Side-chain swaps in a minibinder against a Gemmiger HPt domain

The target is an HPt domain-containing protein from Gemmiger.

Target sequence: MEIQQICSLLEIDWQACVSRFSGNEGLYRRFLFRFPQDETWEQLARAWEQQDIPGVERGAHTLKGIAANLGLARLQADSAAVVDAVRAGRTEELPALMEQLTASCRLAREILSQPVD

Starting binder: SSLDEEFYKKVKEIGEDEAKQDPDFDPEKFVKEMRSIYENLKKENGSPDSPFIKALLKEIAEFLRDRRKKKKKQ

Computed backbone of the complex, before any changes:
């Protein structure tokens, strides 16, 4: 899969991300493509399965930060929505919000696990 | 913060170790670049947590290792 296809599928602004890494495209690329190996998703999924709401907040907050630095805008927004709902005590919204977060996270992990030309 | 100081200290150590292996490597330029990246990430997201700092330091070290391997094949 080409970088342009990945950017289109994940809505990555490549120039903005490289600029955030002070023009070091190589370092940004390394950090981006290691995202599928990050354990935060499994930890968050486990917390949700166990109804560990503080653990859900911590995992979603970590994913929000990772997504922001990598330019994964959809994952960032979905992670932020979970964090905001927990902090506001709106736990009745969490099943739907976690479905959205799960979908965006799985999509990003799948796309970033593919071979890159 | 103490996490910021940890990052800056580790980056300096990484640069010094690389300079021992590559006489053309400029550790002061490297440290300046890495600090700039770190500050940009902080502006975007606030102060990073410890797992993020550890991941970033790991990727920096691996980036330098791969760069050195490419130079040896020339």
């Amino acid at each position: 899969m080409e970088i342009q296809q990945i950017c289109s599928l994940l809505e990555i602004d490549w120039q903005a991300c490289v600029s955030r890494f002070s023009g070091n495209e190589g370092l940004y690329r390394r950090f981006l493509f290691r995202f599928p190996q990050d354990e935060t998703w499994e930890q968050l999924a486990r917390a949700w399965e166990q109804q560990d709401i503080p653990g859900v907040e911590r995992g979603a907050h970590t994913l929000k930060g990772i997504a922001a630095n990598l330019g994964l805008a959809r994952l960032q927004a979905d992670s932020a929505a979970v964090v905001d709902a927990v902090r506001a005590g709106r736990t009745e919204e969490l099943p739907a919000l976690m479905e959205q977060l799960t979908a965006s996270c799985r999509l990003a992990r799948e796309i970033l696990s593919q071979p890159v030309d | 913060s103490s996490l910021d100081e940890e990052f800056y200290k580790k980056v300096k150590e990484i640069g010094e170790d690389e300079a021992k292996q590559d006489p053309d490597f400029d550790p002061e330029k490297f440290v300046k670049e890495m600090r700039s990246i770190y500050e940009n990430l902080k502006k975007e997201n606030g102060s990073p947590d410890s797992p993020f700092i550890k991941a970033l330091l790991k990727e920096i070290a691996e980036f330098l290792r791969d760069r050195r391997k490419k130079k040896k094949k020339q």

All structures and binding effects here are computed predictions, not laboratory measurements.

Is the Lys58Glu candidate, altered in binder helix 3, predicted to bind better than the starting design?

Result: Yes, predicted better. Lys58 has no lasting target contact, whereas Glu58 forms a salt bridge with target Arg34, which loses its bridge to binder Glu62. Replacing a positive charge with a negative one near arginine plausibly explains the gain. This candidate becomes the parent, the best design so far, on which new swaps are made.

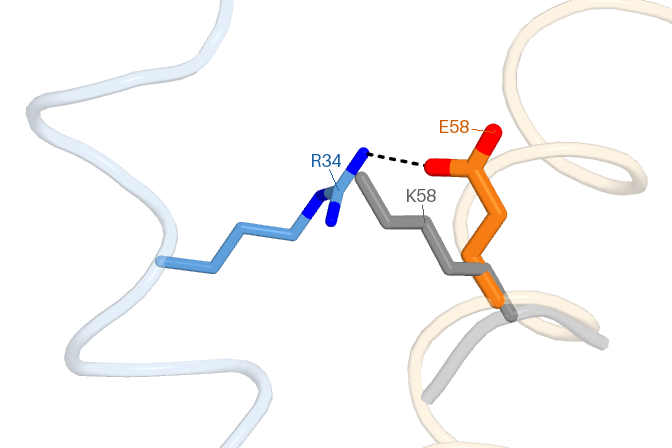
Lys58Glu beside target Arg34, with the old side chain gray, the new one orange and the target blue. Throughout, dashed lines are the polar contacts of just the one model drawn; a bond that most other predictions lack is treated as absent in the text.

With Phe52Tyr in helix 3, is the binder expected to become less sticky toward the target?

Result: Yes, far less sticky in the prediction. Phe52 rests against target Phe31 and Asn69. Tyrosine touches target Ile66 and hydrogen-bonds to Asn69 but leaves Phe31, as does binder Ala55. The new bond apparently cannot repay the lost nonpolar packing.

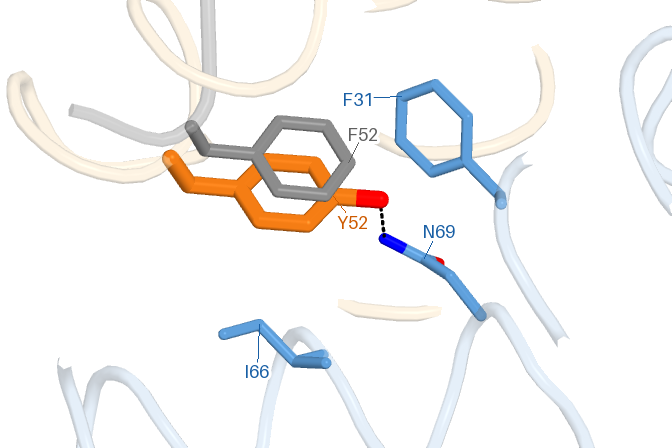
Phe52Tyr with target Phe31, Ile66 and Asn69.

Were the binder to carry Phe63Asn in helix 3, how would it fare relative to the parent?

Result: Likely better, by prediction. Phe63 lies against target Gly26, Leu27 and Arg30. Asparagine keeps only Arg30, which binder Glu62 now also leans on. A polar residue may suit this charged neighborhood, though the contacts do not clearly explain the gain. The swap is carried forward.

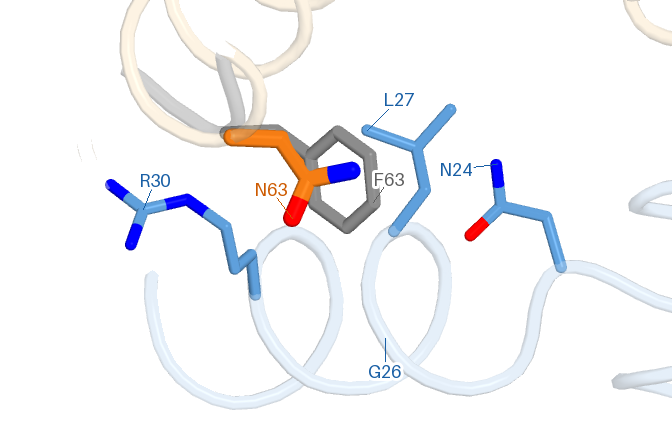
Phe63Asn with target Asn24, Gly26, Leu27 and Arg30.

Is the Leu56Trp candidate, changed in helix 3, predicted to be the better binder?

Result: No, predicted comparable, so the parent stays. Leu56 only grazes target Phe31, while tryptophan settles against both Phe31 and Leu27. However, binder Glu59, Ile60 and Glu62 lose their packing against target Phe31, Leu27 and Arg30, respectively. The large ring seems merely to trade contacts with its neighbors.

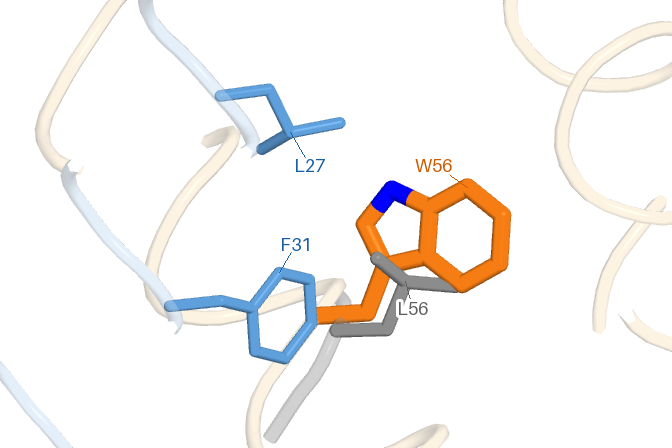
Leu56Trp with target Leu27 and Phe31.

Does Leu41Ala, in helix 2, make the modelled binder less sticky?

Result: Yes, predicted less sticky. Leu41 nestles against target Arg20, Phe21 and Asn69, whereas alanine just brushes Arg20 and Asn69. Despite new contacts elsewhere, binder Asn40 loses its hydrogen bond to the target backbone and binder Glu58 its salt bridge. A methyl group is probably too short to fill this site.

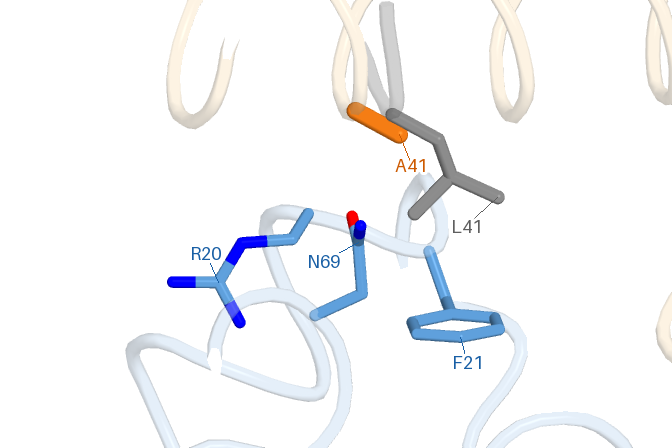
Leu41Ala with target Arg20, Phe21 and Asn69.

How would a candidate carrying Glu59Tyr in helix 3 fare against the parent?

Result: Far worse, as computed. Glu59 lies along target Arg30, Phe31 and Arg34 and forms salt bridges with both arginines. Tyrosine still touches Phe31 and Arg34 but lacks the charge for those bridges. A new bridge from binder Glu62 to target Arg34 apparently cannot compensate.

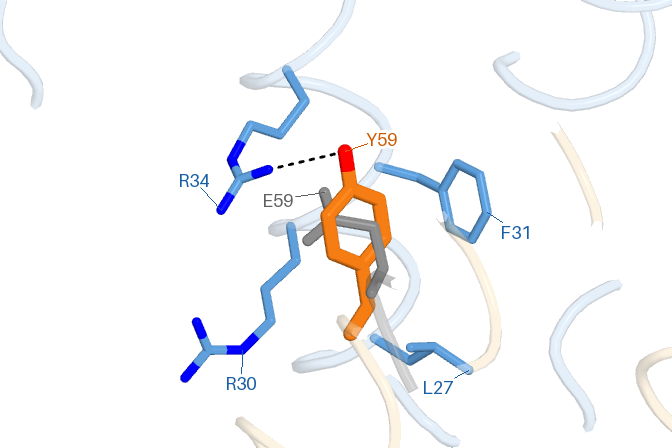
Glu59Tyr with target Leu27, Arg30, Phe31 and Arg34.

Is Leu41Tyr predicted to give a better binder?

Result: No, predicted far worse. The candidate cannot be placed reliably on the target, so its contacts are unknown. A bulky, hydroxyl-bearing ring may not fit where leucine meets target Arg20, Phe21 and Asn69.

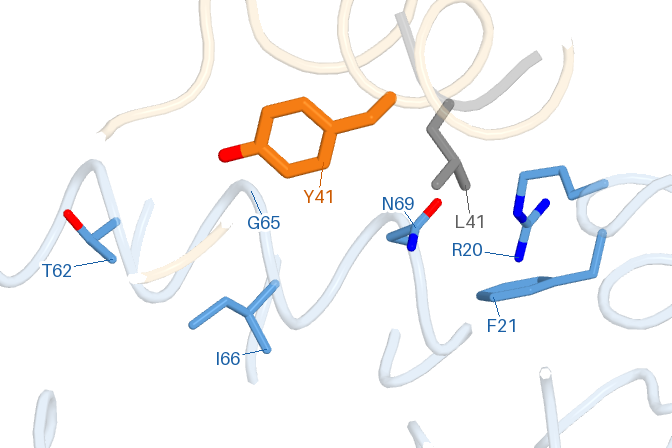
Leu41Tyr with target Arg20, Phe21, Thr62, Gly65, Ile66 and Asn69.

With Ile37Ala in helix 2, does the binder's predicted stickiness fall?

Result: No, it is computed to be about equally sticky, and the parent stays. Like isoleucine, alanine touches target Phe21. Binder Glu33 loses its hydrogen bond to target Asn24, and binder Ser36 and Asn40 lose theirs to target Ser22. Possibly offsetting this, binder Asn63 bonds to Asn24 and binder Leu56 meets target Phe31.

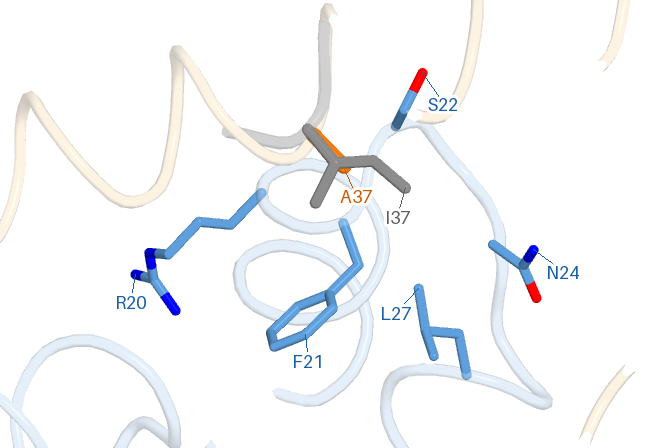
Ile37Ala with target Phe21, Ser22, Asn24 and their neighbors.

Were the binder to carry Asn45Ala in helix 2, how would it compare with the parent?

Result: Far better, by prediction. Both side chains sit against target Gly65, and the only added contact is between binder Leu56 and target Phe31. Glycine has no side chain, so a small, helix-favoring alanine may fit closely there without burying a polar amide. The contacts alone hardly explain so large a gain. This candidate becomes the parent.

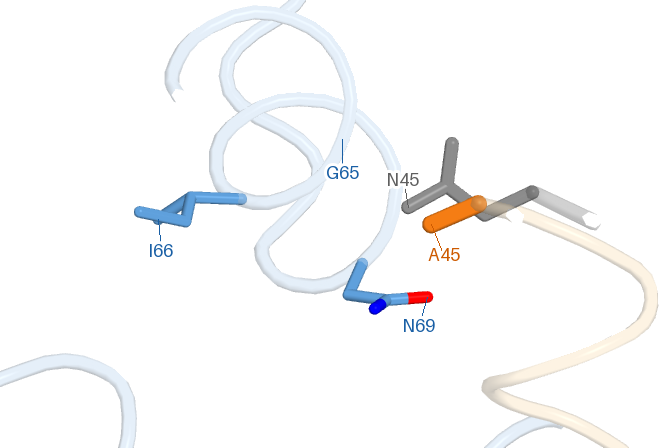
Asn45Ala with target Gly65, Ile66 and Asn69.

Is the Ile37Gln candidate predicted to bind better?

Result: No, predicted far worse. In the parent, Ile37 touches target Phe21 and Ser22; with glutamine, no dependable bound arrangement emerges. Since alanine is tolerated, the likely problem is a longer, polar side chain beside the aromatic ring, more than the loss of isoleucine.

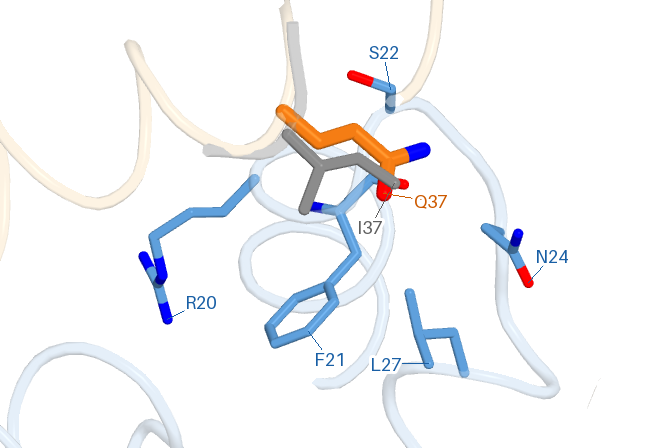
Ile37Gln laid onto the parent's pose, near target Phe21, Ser22 and their neighbors.

Does Ile37Val leave the modelled binder less sticky?

Result: No, predicted about equally sticky, and isoleucine stays. Valine keeps the contact with target Phe21 but not Ser22, and binder Glu33 loses its hydrogen bond to target Asn24. As with alanine, a nonpolar touch on Phe21 appears sufficient.

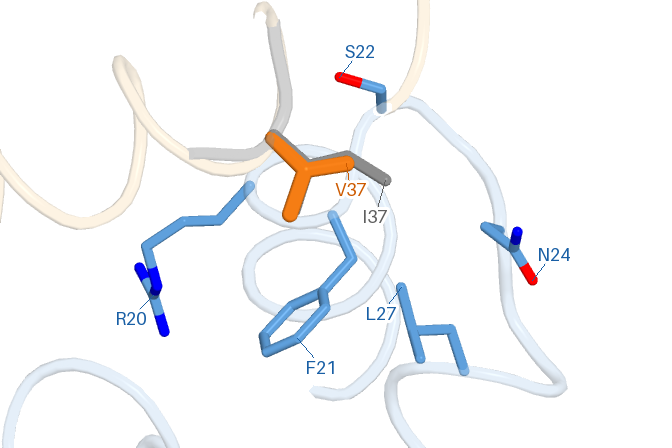
Ile37Val with target Phe21, Ser22, Asn24 and their neighbors.

If the binder carried Glu59Arg, how would it fare relative to the parent?

Result: Far worse, as modelled, with no trustworthy placement on the target. The swap puts a positive charge where glutamate pairs with target Arg30 and Arg34, so repulsion is a likely cause. Together with the tyrosine result, this suggests that the negative charge matters.

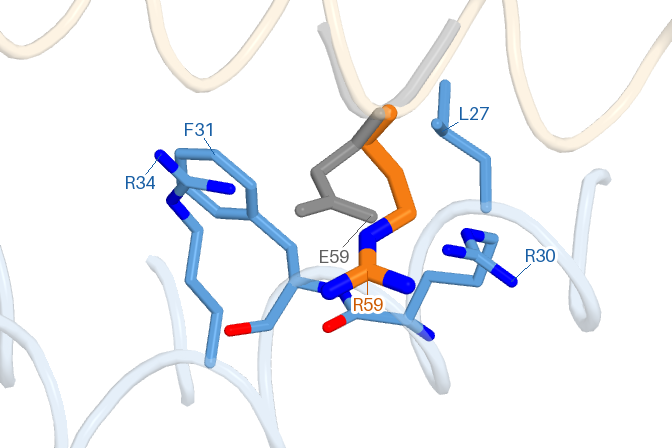
Glu59Arg laid onto the parent's pose, near target Leu27, Arg30, Phe31 and Arg34.

Is the Leu41Gln candidate predicted to be the better binder?

Result: No, predicted far worse. Glutamine still reaches target Phe21 and Asn69 but not Arg20. Binder Asn40 loses its bond to target Ser22 and binder Leu56 leaves target Phe31, although other contacts form. Taken with alanine and tyrosine, this suggests the site needs both leucine's shape and its nonpolar character.

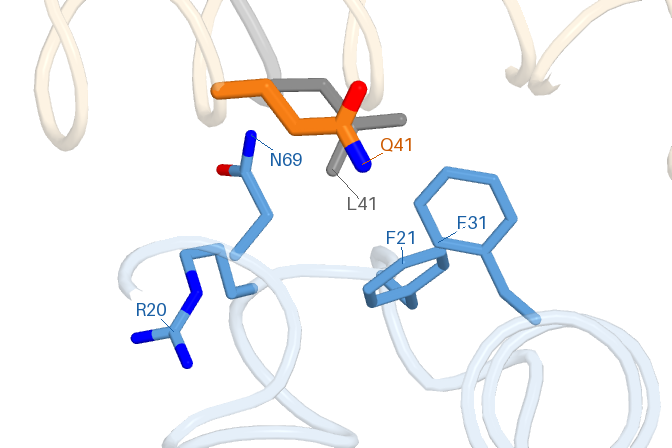
Leu41Gln with target Arg20, Phe21, Phe31 and Asn69.

With Ala45Tyr, is the binder expected to become less sticky?

Result: Yes, far less sticky in the prediction. Tyrosine touches target Gly65 just as alanine does, and the backbone of binder Leu41 gains a hydrogen bond to target Asn69, so the contacts do not explain the drop. Because alanine also beats asparagine, a small side chain is probably preferred.

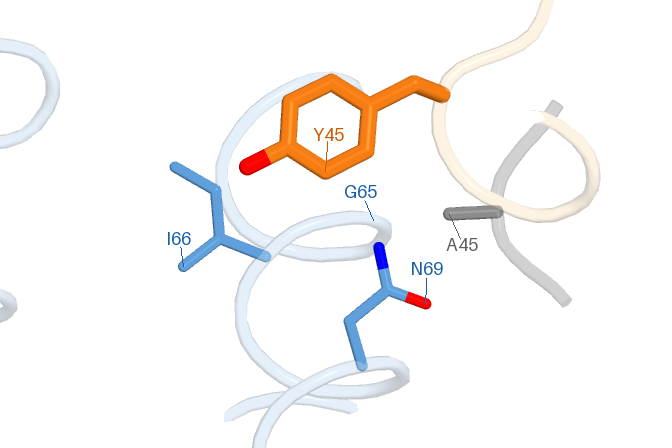
Ala45Tyr with target Gly65, Ile66 and Asn69.

How would the binder fare with Ser36Gln in helix 2?

Result: Predicted on par with the parent, which stays. Serine hydrogen-bonds to target Ser22, while glutamine only skims it. That bond seems to contribute little, perhaps because water can satisfy the same groups.

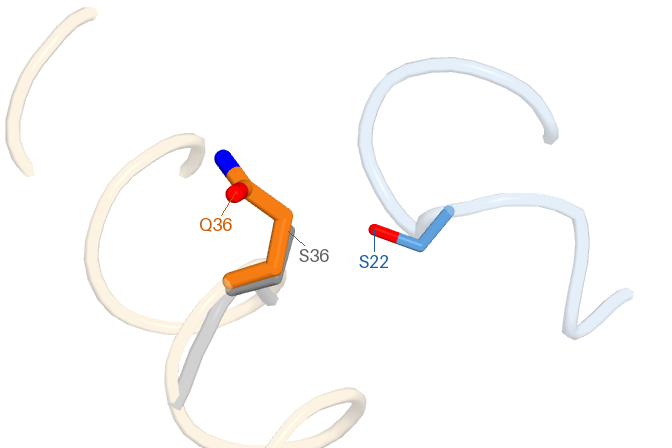
Ser36Gln with target Ser22.

Is Glu44Gln, in helix 2, predicted to improve binding?

Result: No, predicted comparable, so glutamate stays. Both residues lie against target Arg20 and Ala68. Glutamine adds contact with target Asn69 and a hydrogen bond to the Ala68 backbone. Either the charge matters little here, or the added contacts balance its loss.

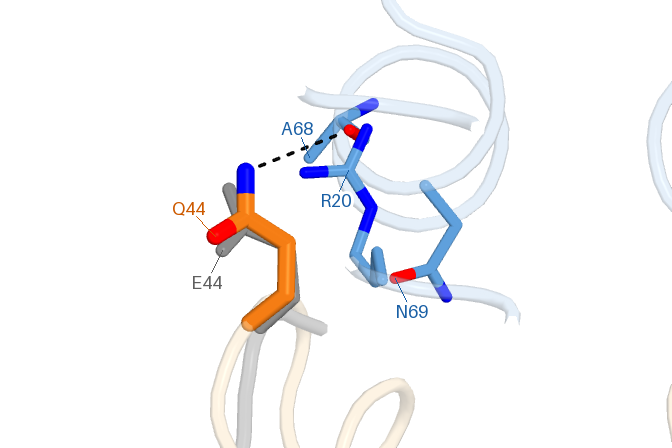
Glu44Gln with target Arg20, Ala68 and Asn69.

With Asn40Asp in helix 2, does the modelled binder become less sticky?

Result: Yes, predicted far less sticky. Asn40 rests on target Arg20 and hydrogen-bonds to its backbone and to target Ser22. Aspartate makes neither bond and scarcely reaches Arg20. It has a similar shape but cannot donate a hydrogen bond, which probably outweighs any attraction to the arginine.

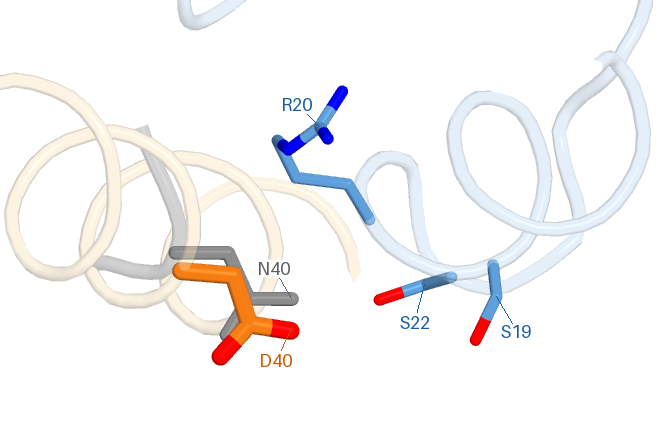
Asn40Asp with target Ser19, Arg20 and Ser22.

The best design overall carries Asn45Ala/Lys58Glu/Phe63Asn. It is predicted to bind far better than the start, and its interface is modelled with confidence.

Final binder: SSLDEEFYKKVKEIGEDEAKQDPDFDPEKFVKEMRSIYENLKKEAGSPDSPFIKALLEEIAENLRDRRKKKKKQ

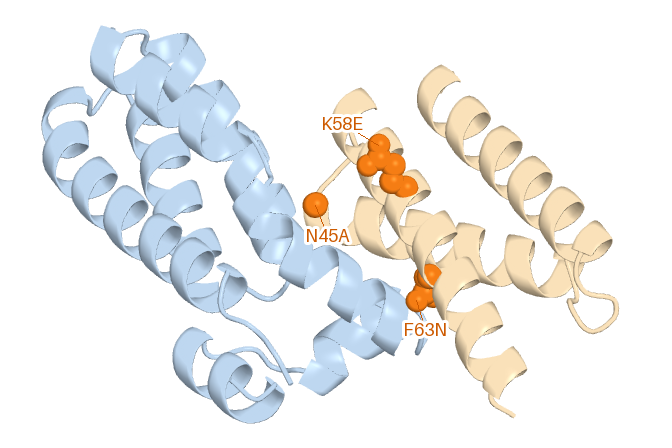
The final complex, with the target pale blue, the binder pale orange and the Asn45Ala/Lys58Glu/Phe63Asn side chains as orange spheres.

On binder helix 2, the predictions favor leucine at 41 against target Arg20, Phe21 and Asn69, a small alanine at 45 against target Gly65, and asparagine at 40 to bond with the target backbone. Position 37 accepts isoleucine, valine or alanine beside target Phe21, and positions 36 and 44 tolerate glutamine.

On binder helix 3, they favor phenylalanine at 52 against target Phe31, glutamate at 59 between target Arg30 and Arg34, another glutamate at 58 beside Arg34, and asparagine over phenylalanine at 63.

They argue against giving up the negative charge at binder position 59, replacing the amide at 40 with an acid, putting glutamine at 37 or 41, shrinking 41, or placing tyrosine at 41, 45 or 52.